Antibody Fv variants against a chorismate mutase domain-containing protein

The target was a chorismate mutase domain-containing protein from unclassified Candidatus Omnitrophota, or possibly one domain of it: MTTQIQLKWESQSLEKFNTVIRKIPLFHREIAKQVVTKKAALNAQARGSDTVEEPDIVRAFFSEVPKAFYSLMIRLLDEVKFNYREHEPK

The starting binder was an antibody Fv with these heavy and light chains: VH: QVQLQQSGPRLVRPSQTLSLTCAISGDSVNKINLMWSWIRQSPSRGLEWLGRTYYSSKWLNDYAVSVKSRITVNPDTSRNQFTLQLNSVTPEDTALYYCARFVYGETALDIWGQGTLVTVSS VL: QSALTQPASVSGSPGQSITISCTGTSSVTGNIAAVSWYQQHPDKAPKVLLYEVSNRASGVSSRFSGSKSGNTASLTISGLQAEDQADYHCSSFTNDWSMVFGGGTKLTVL

In silico complex, binder last:
């Protein structure tokens, strides 16, 4: 029933996001895509924007993906040149 | 509140198929962040994960190597349930069978069914 | 055998603290950060206590805590109570994300 309003995504960040998603192992690829997409949009909304940008995406990966996957996730974020270091949980 | 209610026969003859059903209330079997699992327990092997069903681009299954050739786990979205079929059973398949919900963000089984003791005997 | 090793039994007196270990073999060594713990009373289904080593499931007492070191995860129960007498199971994952359980630990409260 509920249709969520989708925000715009900055085009380069969207391409990088899709590249990361395609490299996630199939067993959790769709789940990760869904939870990160939703949280990235919430992150953008929380800062008052109508556009999802790189920090929104990176923070969403760190908050939504289980810690067991962090090593691979960080490698993939680095490969697409997402700036992830200041968002990395301590 | 989420509940898992198991049903199915408790006595199965050797060489037949063990079939169990897990009905879900308070949640949806096709919810993307969840995987629906079967686990069994016996004195000789303890807790043993058997397999799961989940949606990731399409419906998928993963099965434990020990039962992979005999097991099928299927979702049923119209009835909001999922099933276990284990073919060609022997007395070594006698166990207490549980269904359980796996939550992606926790990587854990947070809700379990009540358990069904299945005896395989002539 | 089991890819996760637990002691078969532990015991303690009311008010004491006890620790149950869960040590991964090579097939699960990299997944020790994904260890979950389950409590099981007789004739009951297991109940999740901790996930991702140290996060308590909803409604679980702070007397239950978890840690890891190397390829071993540990469950600690402080202020031991009679109702803590139960079986305790750890779980993690193989590299292909099949789920595995330890052999279980029977806790006796004396």
């Amino acid at each position: 029933m509920t249709t969520q309003i989708q925000l715009k995504w900055e085009s380069q960040s969207l391409e990088k996001f899709n590249t990361v998603i395609r490299k996630i192992p199939l067993f959790h690829r769709e789940i990760a895509k869904q939870v990160v997409t939703k949280k990235a949009a919430l992150n953008a909304q929380a800062r008052g924007s109508d556009t999802v940008e790189e920090p929104d995406i990176v923070r969403a990966f760190f908050s939504e993906v289980p810690k067991a996957f962090y090593s691979l996730m960080i490698r993939l974020l680095d490969e697409v040149k997402f700036n992830y270091r200041e968002h990395e949980p301590k | 509140q989420v509940q898992l209610q198991q049903s199915g026969p408790r006595l199965v003859r050797p060489s037949q198929t063990l079939s169990l059903t897990c009905a879900i209330s308070g949640d949806s079997v096709n919810k993307i962040n969840l995987m629906w699992s079967w686990i069994r327990q016996s004195p000789s092997r303890g807790l043993e994960w058997l397999g799961r069903t989940y949606y990731s681009s399409k419906w998928l299954n993963d099965y434990a190597v020990s039962v992979k050739s005999r097991i099928t786990v299927n979702p049923d979205t119209s009835r909001n349930q999922f099933t276990l079929q284990l073919n060609s059973v022997t007395p070594e398949d006698t166990a207490l069978y549980y269904c359980a919900r796996f939550v992606y963000g926790e990587t854990a089984l947070d809700i379990w069914g009540q358990g069904t003791l299945v005896t395989v005997s002539s | 055998q089991s890819a996760l090793t637990q002691p078969a039994s532990v015991s303690g007196s009311p008010g004491q603290s006890i620790t149950i270990s869960c040590t991964g073999t090579s097939s699960v060594t990299g997944n020790i950060a994904a260890v979950s713990w389950y409590q099981q009373h007789p004739d009951k289904a297991p109940k999740v206590l901790l996930y991702e080593v140290s996060n308590r499931a909803s409604g679980v007492s702070s007397r239950f805590s978890g840690s890891k070191s190397g390829n071993t995860a540990s469950l600690t129960i402080s202020g031991l109570q009679a109702e803590d007498q139960a079986d305790y199971h750890c779980s993690s994952f193989t590299n292909d994300w099949s789920m595995v359980f330890g052999g279980g630990t029977k806790l006796t409260v004396l």

The modelled site comprised two stretches of the target. One ran from loop residue P25 through the helical residues L26, F27, H28, E30, I31, A32, Q34 and V35. The other ran from helical S63 and E64 into a loop of V65, P66, K67, A68 and F69.

Numbering is sequential along each chain and follows no antibody scheme. Binder residues are labelled heavy or light, and unlabelled residues belong to the target. Every structure and binding outcome here came from computation, not experiment. Each variant was made from, and compared with, the best design at that point, called the reference.

1. Heavy Y104G, in CDR-H3, gave lower predicted affinity than the starting design, which remained the reference. The substitution removed a large aromatic side chain and would have made the loop more flexible. Neither design could be placed reliably on the target, however, so no particular contact could explain the difference.

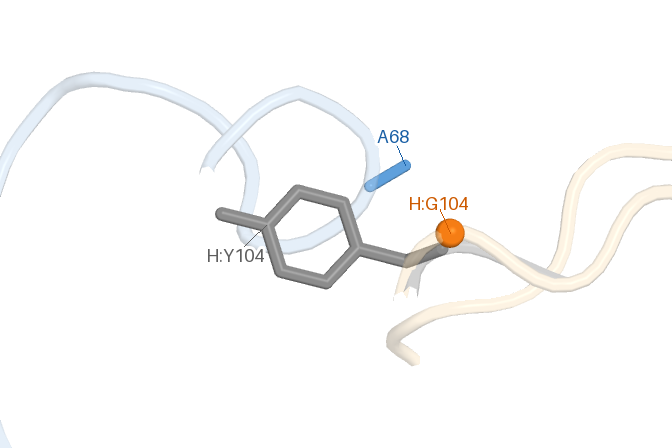
Heavy Y104G near target A68, with the old binder laid onto the new pose; the old side chain is gray, the new one orange and target residues blue. The close-ups each come from a single predicted structure, whose polar contacts are dashed; some don't hold up in repeat predictions, and the text doesn't count them.

2. With heavy N33G, in CDR-H1, predicted affinity was higher, and this variant became the reference. The binder now had a well-defined placement, in which heavy G33 only grazed I31 and V35. Since glycine contributed so little contact, the benefit may have come from removing a polar amide beside two hydrophobic residues, or from letting the loop bend differently.

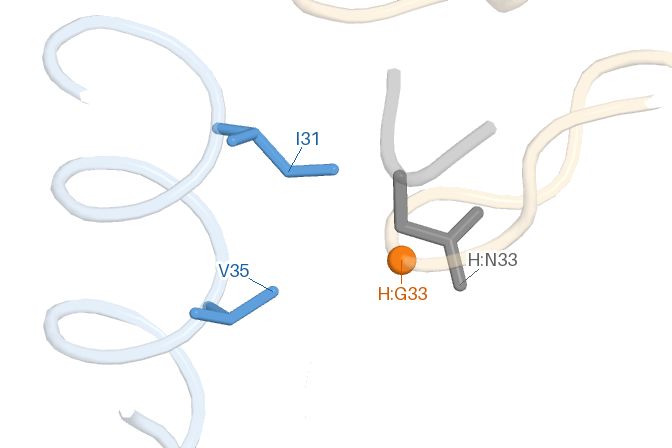
Heavy N33G beside target I31 and V35.

3. Combining heavy S56Y in CDR-H2 with heavy Y104F made predicted affinity much lower. In the reference, heavy S56 lay against E30 and I31 and hydrogen-bonded to their backbone. Heavy Y104 hydrogen-bonded to H28 and contacted H28, I31, V35 and P66. The variant had no dependable binding mode, and this pair alone could not separate the added bulk at one position from the lost hydroxyl at the other.

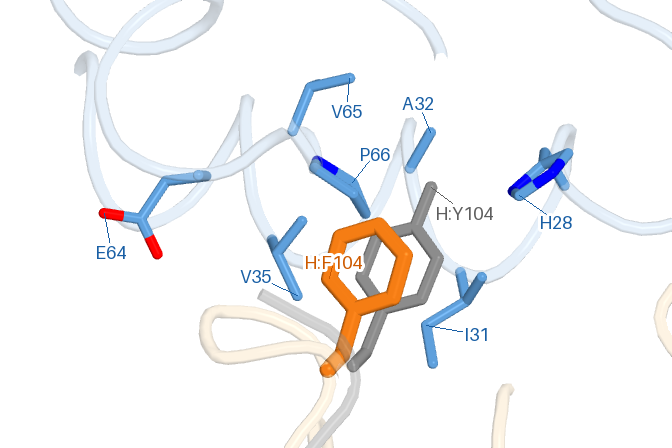
Heavy Y104F laid onto the earlier pose, among target residues including H28, I31, V35 and P66.

4. Predicted affinity was also much lower for heavy S57N together with heavy Y104Q. Heavy S57, in CDR-H2, had hydrogen-bonded to E30, and the variant could not be positioned with confidence. Both new amides could form hydrogen bonds in principle, but asparagine differs from serine in reach and glutamine lacks the broad face of tyrosine. Either substitution could have been responsible.

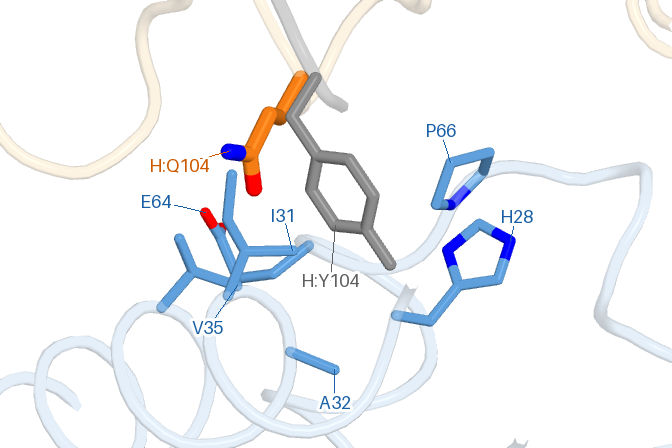
Heavy Y104Q laid onto the earlier pose, near target H28, I31, V35 and P66.

5. Heavy Y104D alone led to much lower predicted affinity. No reliable complex emerged, so the explanation rested on the old contacts. A short, charged aspartate was probably a poor replacement for a ring lying against I31, V35 and P66, particularly with acidic E64 nearby.

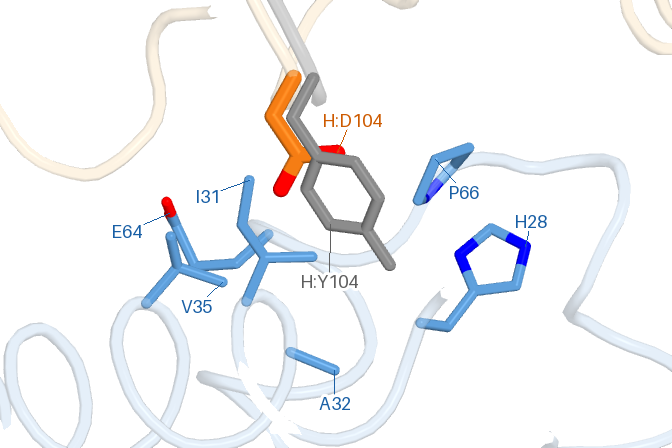
Heavy Y104D laid onto the earlier pose, with target H28, I31, V35, E64 and P66.

6. Heavy Y104F, this time by itself, gave much lower predicted affinity. Phenylalanine kept the ring and lacked only the hydroxyl, yet the binder's placement became uncertain. This suggested that the polar tip, which had bonded to H28, helped anchor the loop. It also showed that this substitution was enough for a large loss without the heavy S56Y of variant 3.

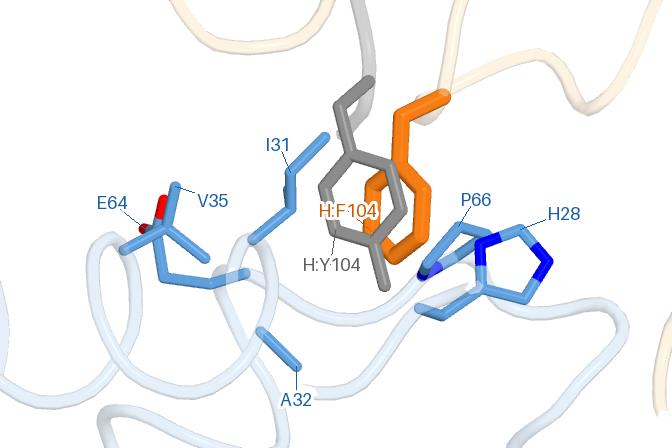
Heavy Y104F among target H28, I31, A32, V35, E64 and P66.

7. The CDR-H2 pair heavy R52W and heavy Y54S lowered predicted affinity. Heavy R52 had rested against F27, while heavy Y54 had only brushed it. The substitutions may have disturbed the surface that received this target ring, but without a trustworthy model of the variant their effects could not be told apart.

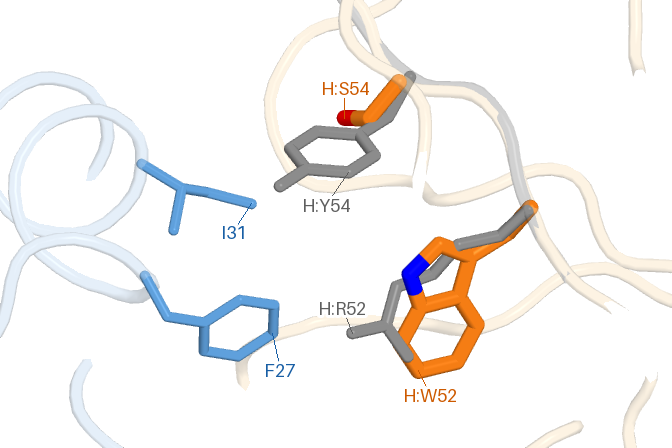
Heavy R52W and heavy Y54S laid onto the earlier pose, beside target F27 and I31.

8. For light W97S, in CDR-L3, predicted affinity was lower. The tryptophan had contacted F27, H28 and F69 and hydrogen-bonded to H28, whereas the serine variant had no clear binding mode. A small polar side chain probably offered too little nonpolar surface to this aromatic patch.

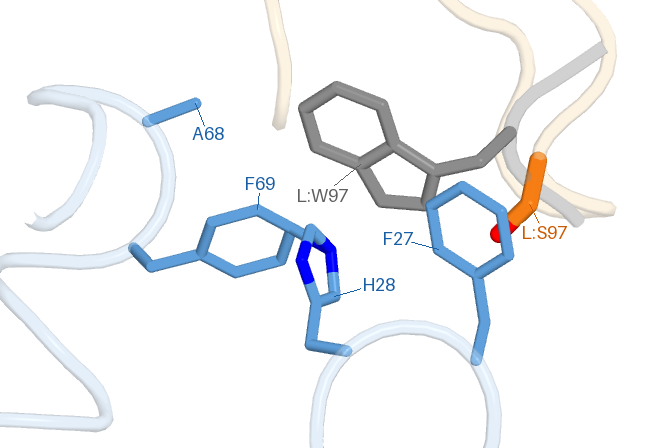
Light W97S laid onto the earlier pose, near target F27, H28, A68 and F69.

9. Heavy G105K, in CDR-H3, made predicted affinity much higher and joined heavy N33G in the new reference. Glycine had made only marginal contact with E64 and P66, while lysine reached the backbone of S63 and formed a hydrogen bond. Its positive charge plausibly suited this helix end beside acidic E64. Two hydrogen bonds to the target backbone also appeared elsewhere, from heavy Y54 to F27 and from light E52 to A68, so the gain may have been spread across the interface.

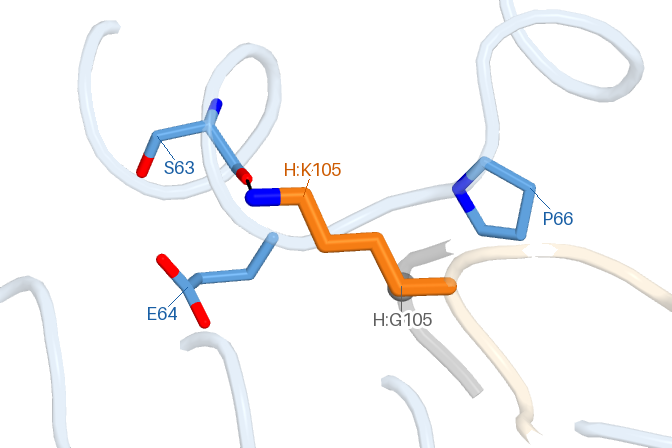
Heavy G105K beside target S63, E64 and P66.

10. Predicted affinity was much lower with heavy S56F. Phenylalanine still touched I31 but gave up the serine's hydrogen bonds to the backbone of E30 and I31. Contacts also disappeared between heavy R52 and F27, heavy L60 and E30, and heavy Y104 and A32. The ring was probably too bulky for a position this close to the target helix.

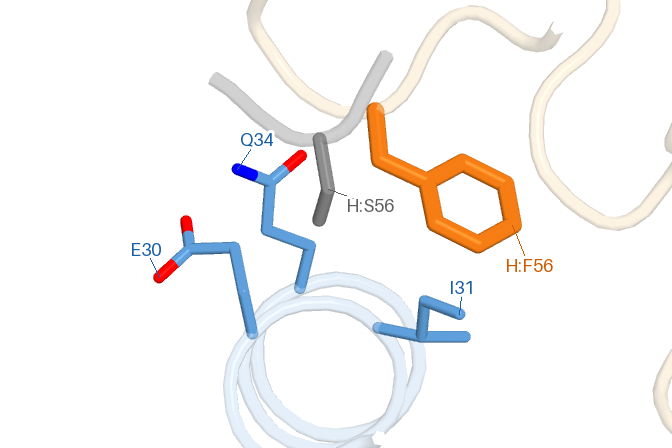
Heavy S56F next to target E30, I31 and Q34.

11. Heavy Y104P resulted in much lower predicted affinity. The tyrosine had spanned H28, I31, A32, V35 and P66 while bonding to H28, and its replacement left no convincing placement. Proline could supply neither that reach nor that hydrogen bond, and its constrained backbone may also have reshaped CDR-H3.

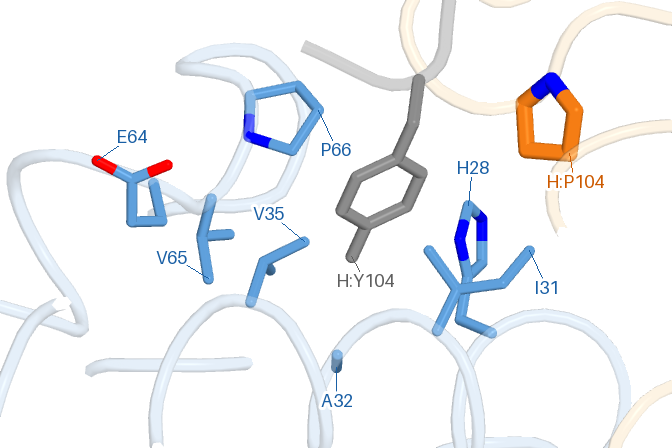
Heavy Y104P with target residues including H28, I31, A32, V35 and P66.

12. With heavy K105Y, predicted affinity was lower, so the lysine stayed. Tyrosine traded the bond to the S63 backbone for a hydrogen bond and packing with E64. Some contacts appeared elsewhere, including a bond from heavy Y104 to the E64 backbone, but heavy Y54 and heavy S56 lost their bonds to the backbone of F27 and I31, respectively. These CDR-H2 losses may have outweighed the gains.

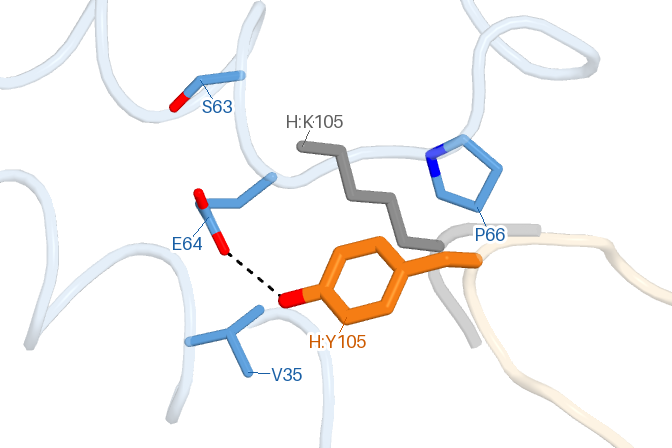
Heavy K105Y near target V35, S63, E64 and P66.

13. Heavy S56V combined with light W97P gave much higher predicted affinity, and both were carried into the reference. Valine exchanged the serine's hydrogen bonds for packing against I31 and Q34. Proline contacted L26 and F27, where the tryptophan had by then contacted only F27. The binder also shifted, bringing heavy M35 and heavy W49 against F27 and heavy Y54 against E30. Heavy Y54 lost its bond to F27, and heavy Y104 now bonded to the E64 backbone in place of H28. Closer enclosure of F27 was a plausible source of the gain, but neither substitution could be credited alone.

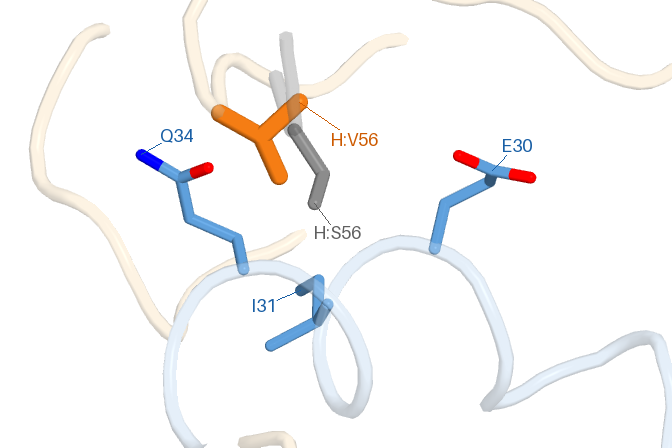
Heavy S56V beside target E30, I31 and Q34.

14. When heavy K105Y was made in this reference, predicted affinity was about the same, and lysine was retained. Lysine had bonded to the S63 backbone and lain along E64 and V65, while tyrosine again bonded to and rested against E64. The CDR-H2 losses of variant 12 did not recur, which suggested that the cost of this substitution depended on the surrounding interface.

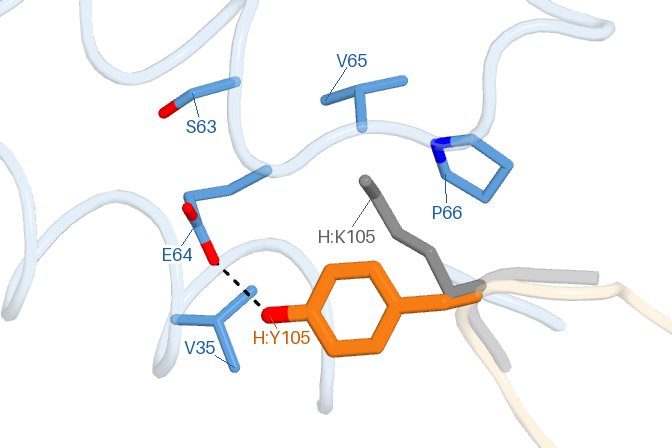
Heavy K105Y with target V35, S63, E64, V65 and P66.

15. Heavy Y104W lowered predicted affinity. Tryptophan kept the tyrosine's packing partners and its bond to the E64 backbone, and it added V65, so the local contacts did not explain the result. Farther away, heavy T107 gained F69, but heavy M35 lost F27 and heavy Y54 lost E30 and I31. The larger ring may have been accommodated at the expense of neighbouring loops.

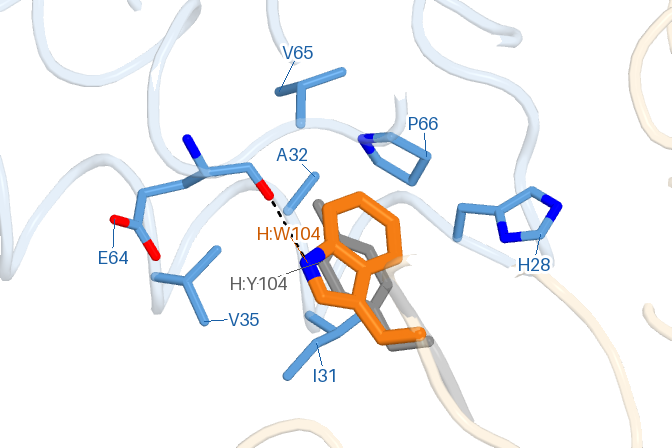
Heavy Y104W among target H28, I31, A32, V35, E64, V65 and P66.

16. Predicted affinity was much lower for heavy R52W alone. Arginine had both lain against F27 and hydrogen-bonded to its backbone, and tryptophan kept only the packing. Despite some new contacts elsewhere, heavy W49 parted from F27, heavy Y54 from E30 and heavy Y104 from A32. A flexible chain ending in hydrogen-bond donors apparently suited this space better than a rigid indole, in keeping with variant 7.

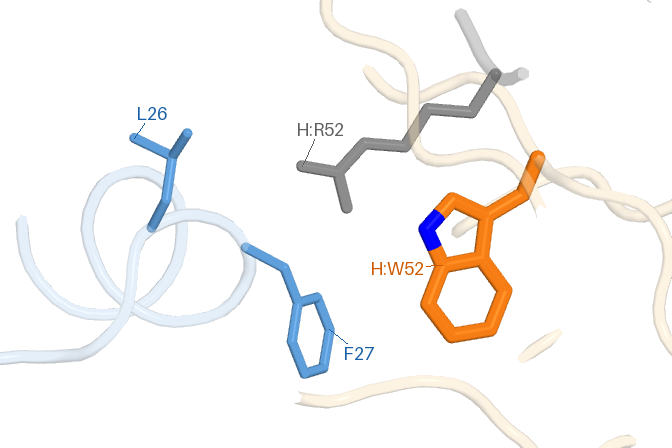
Heavy R52W beside target L26 and F27.

17. Heavy V56S with light M99V, in CDR-L3, left predicted affinity essentially unchanged, and neither was kept. Serine hydrogen-bonded to Q34 and the E30 backbone, and light V99 touched F27 as methionine had. The backbone of heavy S57 gained a bond to Q34, while heavy M35 and heavy W49 lost F27 and light N95 lost its bond to L26. Gains and losses may have cancelled. The result hinted that valine was not essential to the advance in variant 13, although the second substitution left this uncertain.

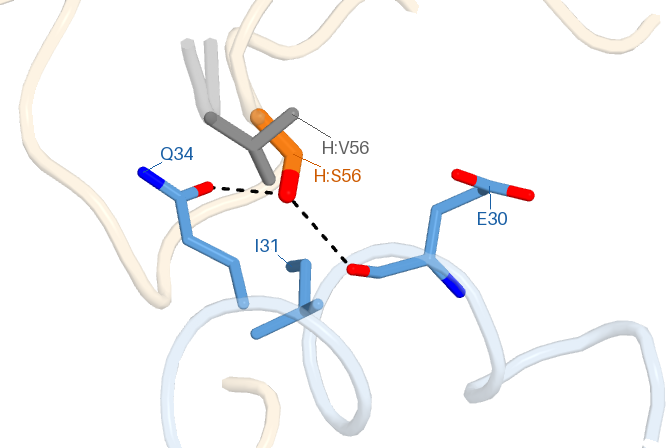
Heavy V56S next to target E30, I31 and Q34.

18. Heavy F102L, in CDR-H3, had similar predicted affinity to the reference, which stayed as it was. Leucine contacted F27 just as phenylalanine had, and light A33 picked up a contact with A68. Hydrophobic surface therefore seemed to matter more here than an aromatic ring.

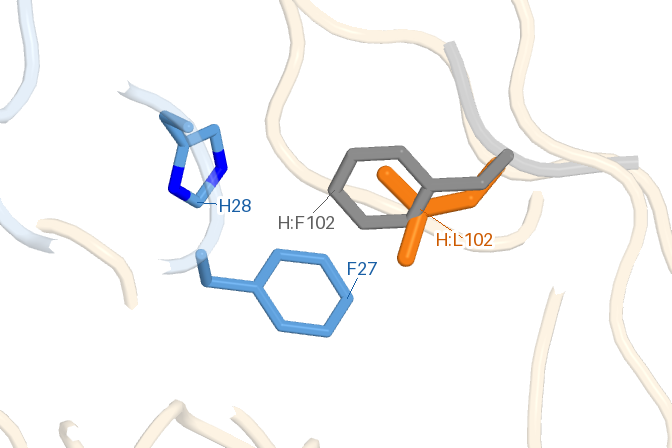
Heavy F102L beside target F27 and H28.

The best design was variant 13, whose predicted affinity was much higher than that of the start and whose interface was modelled with confidence. It carried heavy N33G, heavy S56V, heavy G105K and light W97P: VH: QVQLQQSGPRLVRPSQTLSLTCAISGDSVNKIGLMWSWIRQSPSRGLEWLGRTYYVSKWLNDYAVSVKSRITVNPDTSRNQFTLQLNSVTPEDTALYYCARFVYKETALDIWGQGTLVTVSS VL: QSALTQPASVSGSPGQSITISCTGTSSVTGNIAAVSWYQQHPDKAPKVLLYEVSNRASGVSSRFSGSKSGNTASLTISGLQAEDQADYHCSSFTNDPSMVFGGGTKLTVL

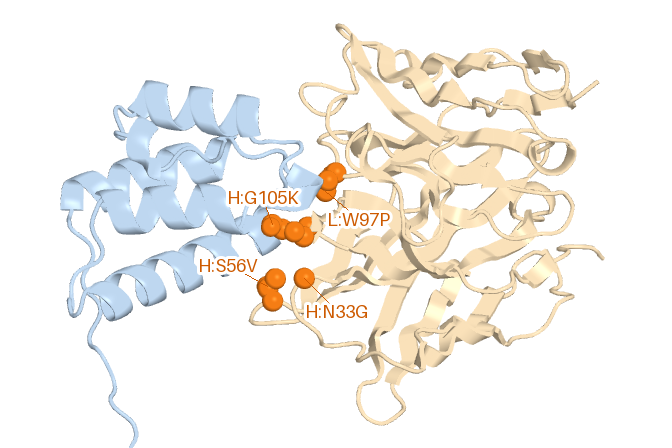
The whole final complex, with the target pale blue, the binder pale orange and the side chains that differ from the start as orange spheres.

Overall, the predictions favored a binder that enclosed target F27 in a largely hydrophobic pocket built from both chains. Heavy M35, W49, R52 and F102 lined it together with light F93, P97 and M99. Leucine was tolerated at heavy 102, whereas heavy 52 was best served by arginine, which also bonded to the target backbone. At light 97, nonpolar surface appeared preferable to serine, though proline was tested only as part of a pair.

Between the two target stretches, the predictions favored tyrosine at heavy 104, with a ring to cover H28, I31, A32, V35 and P66 and a hydroxyl for hydrogen bonding. Every variant that replaced it fared worse, including those with phenylalanine or tryptophan. Heavy 105 called for a long side chain able to bond to S63 or E64, with lysine the more consistent choice. Light E52 and N95 added hydrogen bonds to the target backbone.

Along the helix from E30 to V35, the predictions favored small residues: glycine at heavy 33, and valine or serine at heavy 56. The changes to avoid were bulky aromatic rings at heavy 52 or 56, a small polar residue at light 97, and loss of the tyrosine at heavy 104.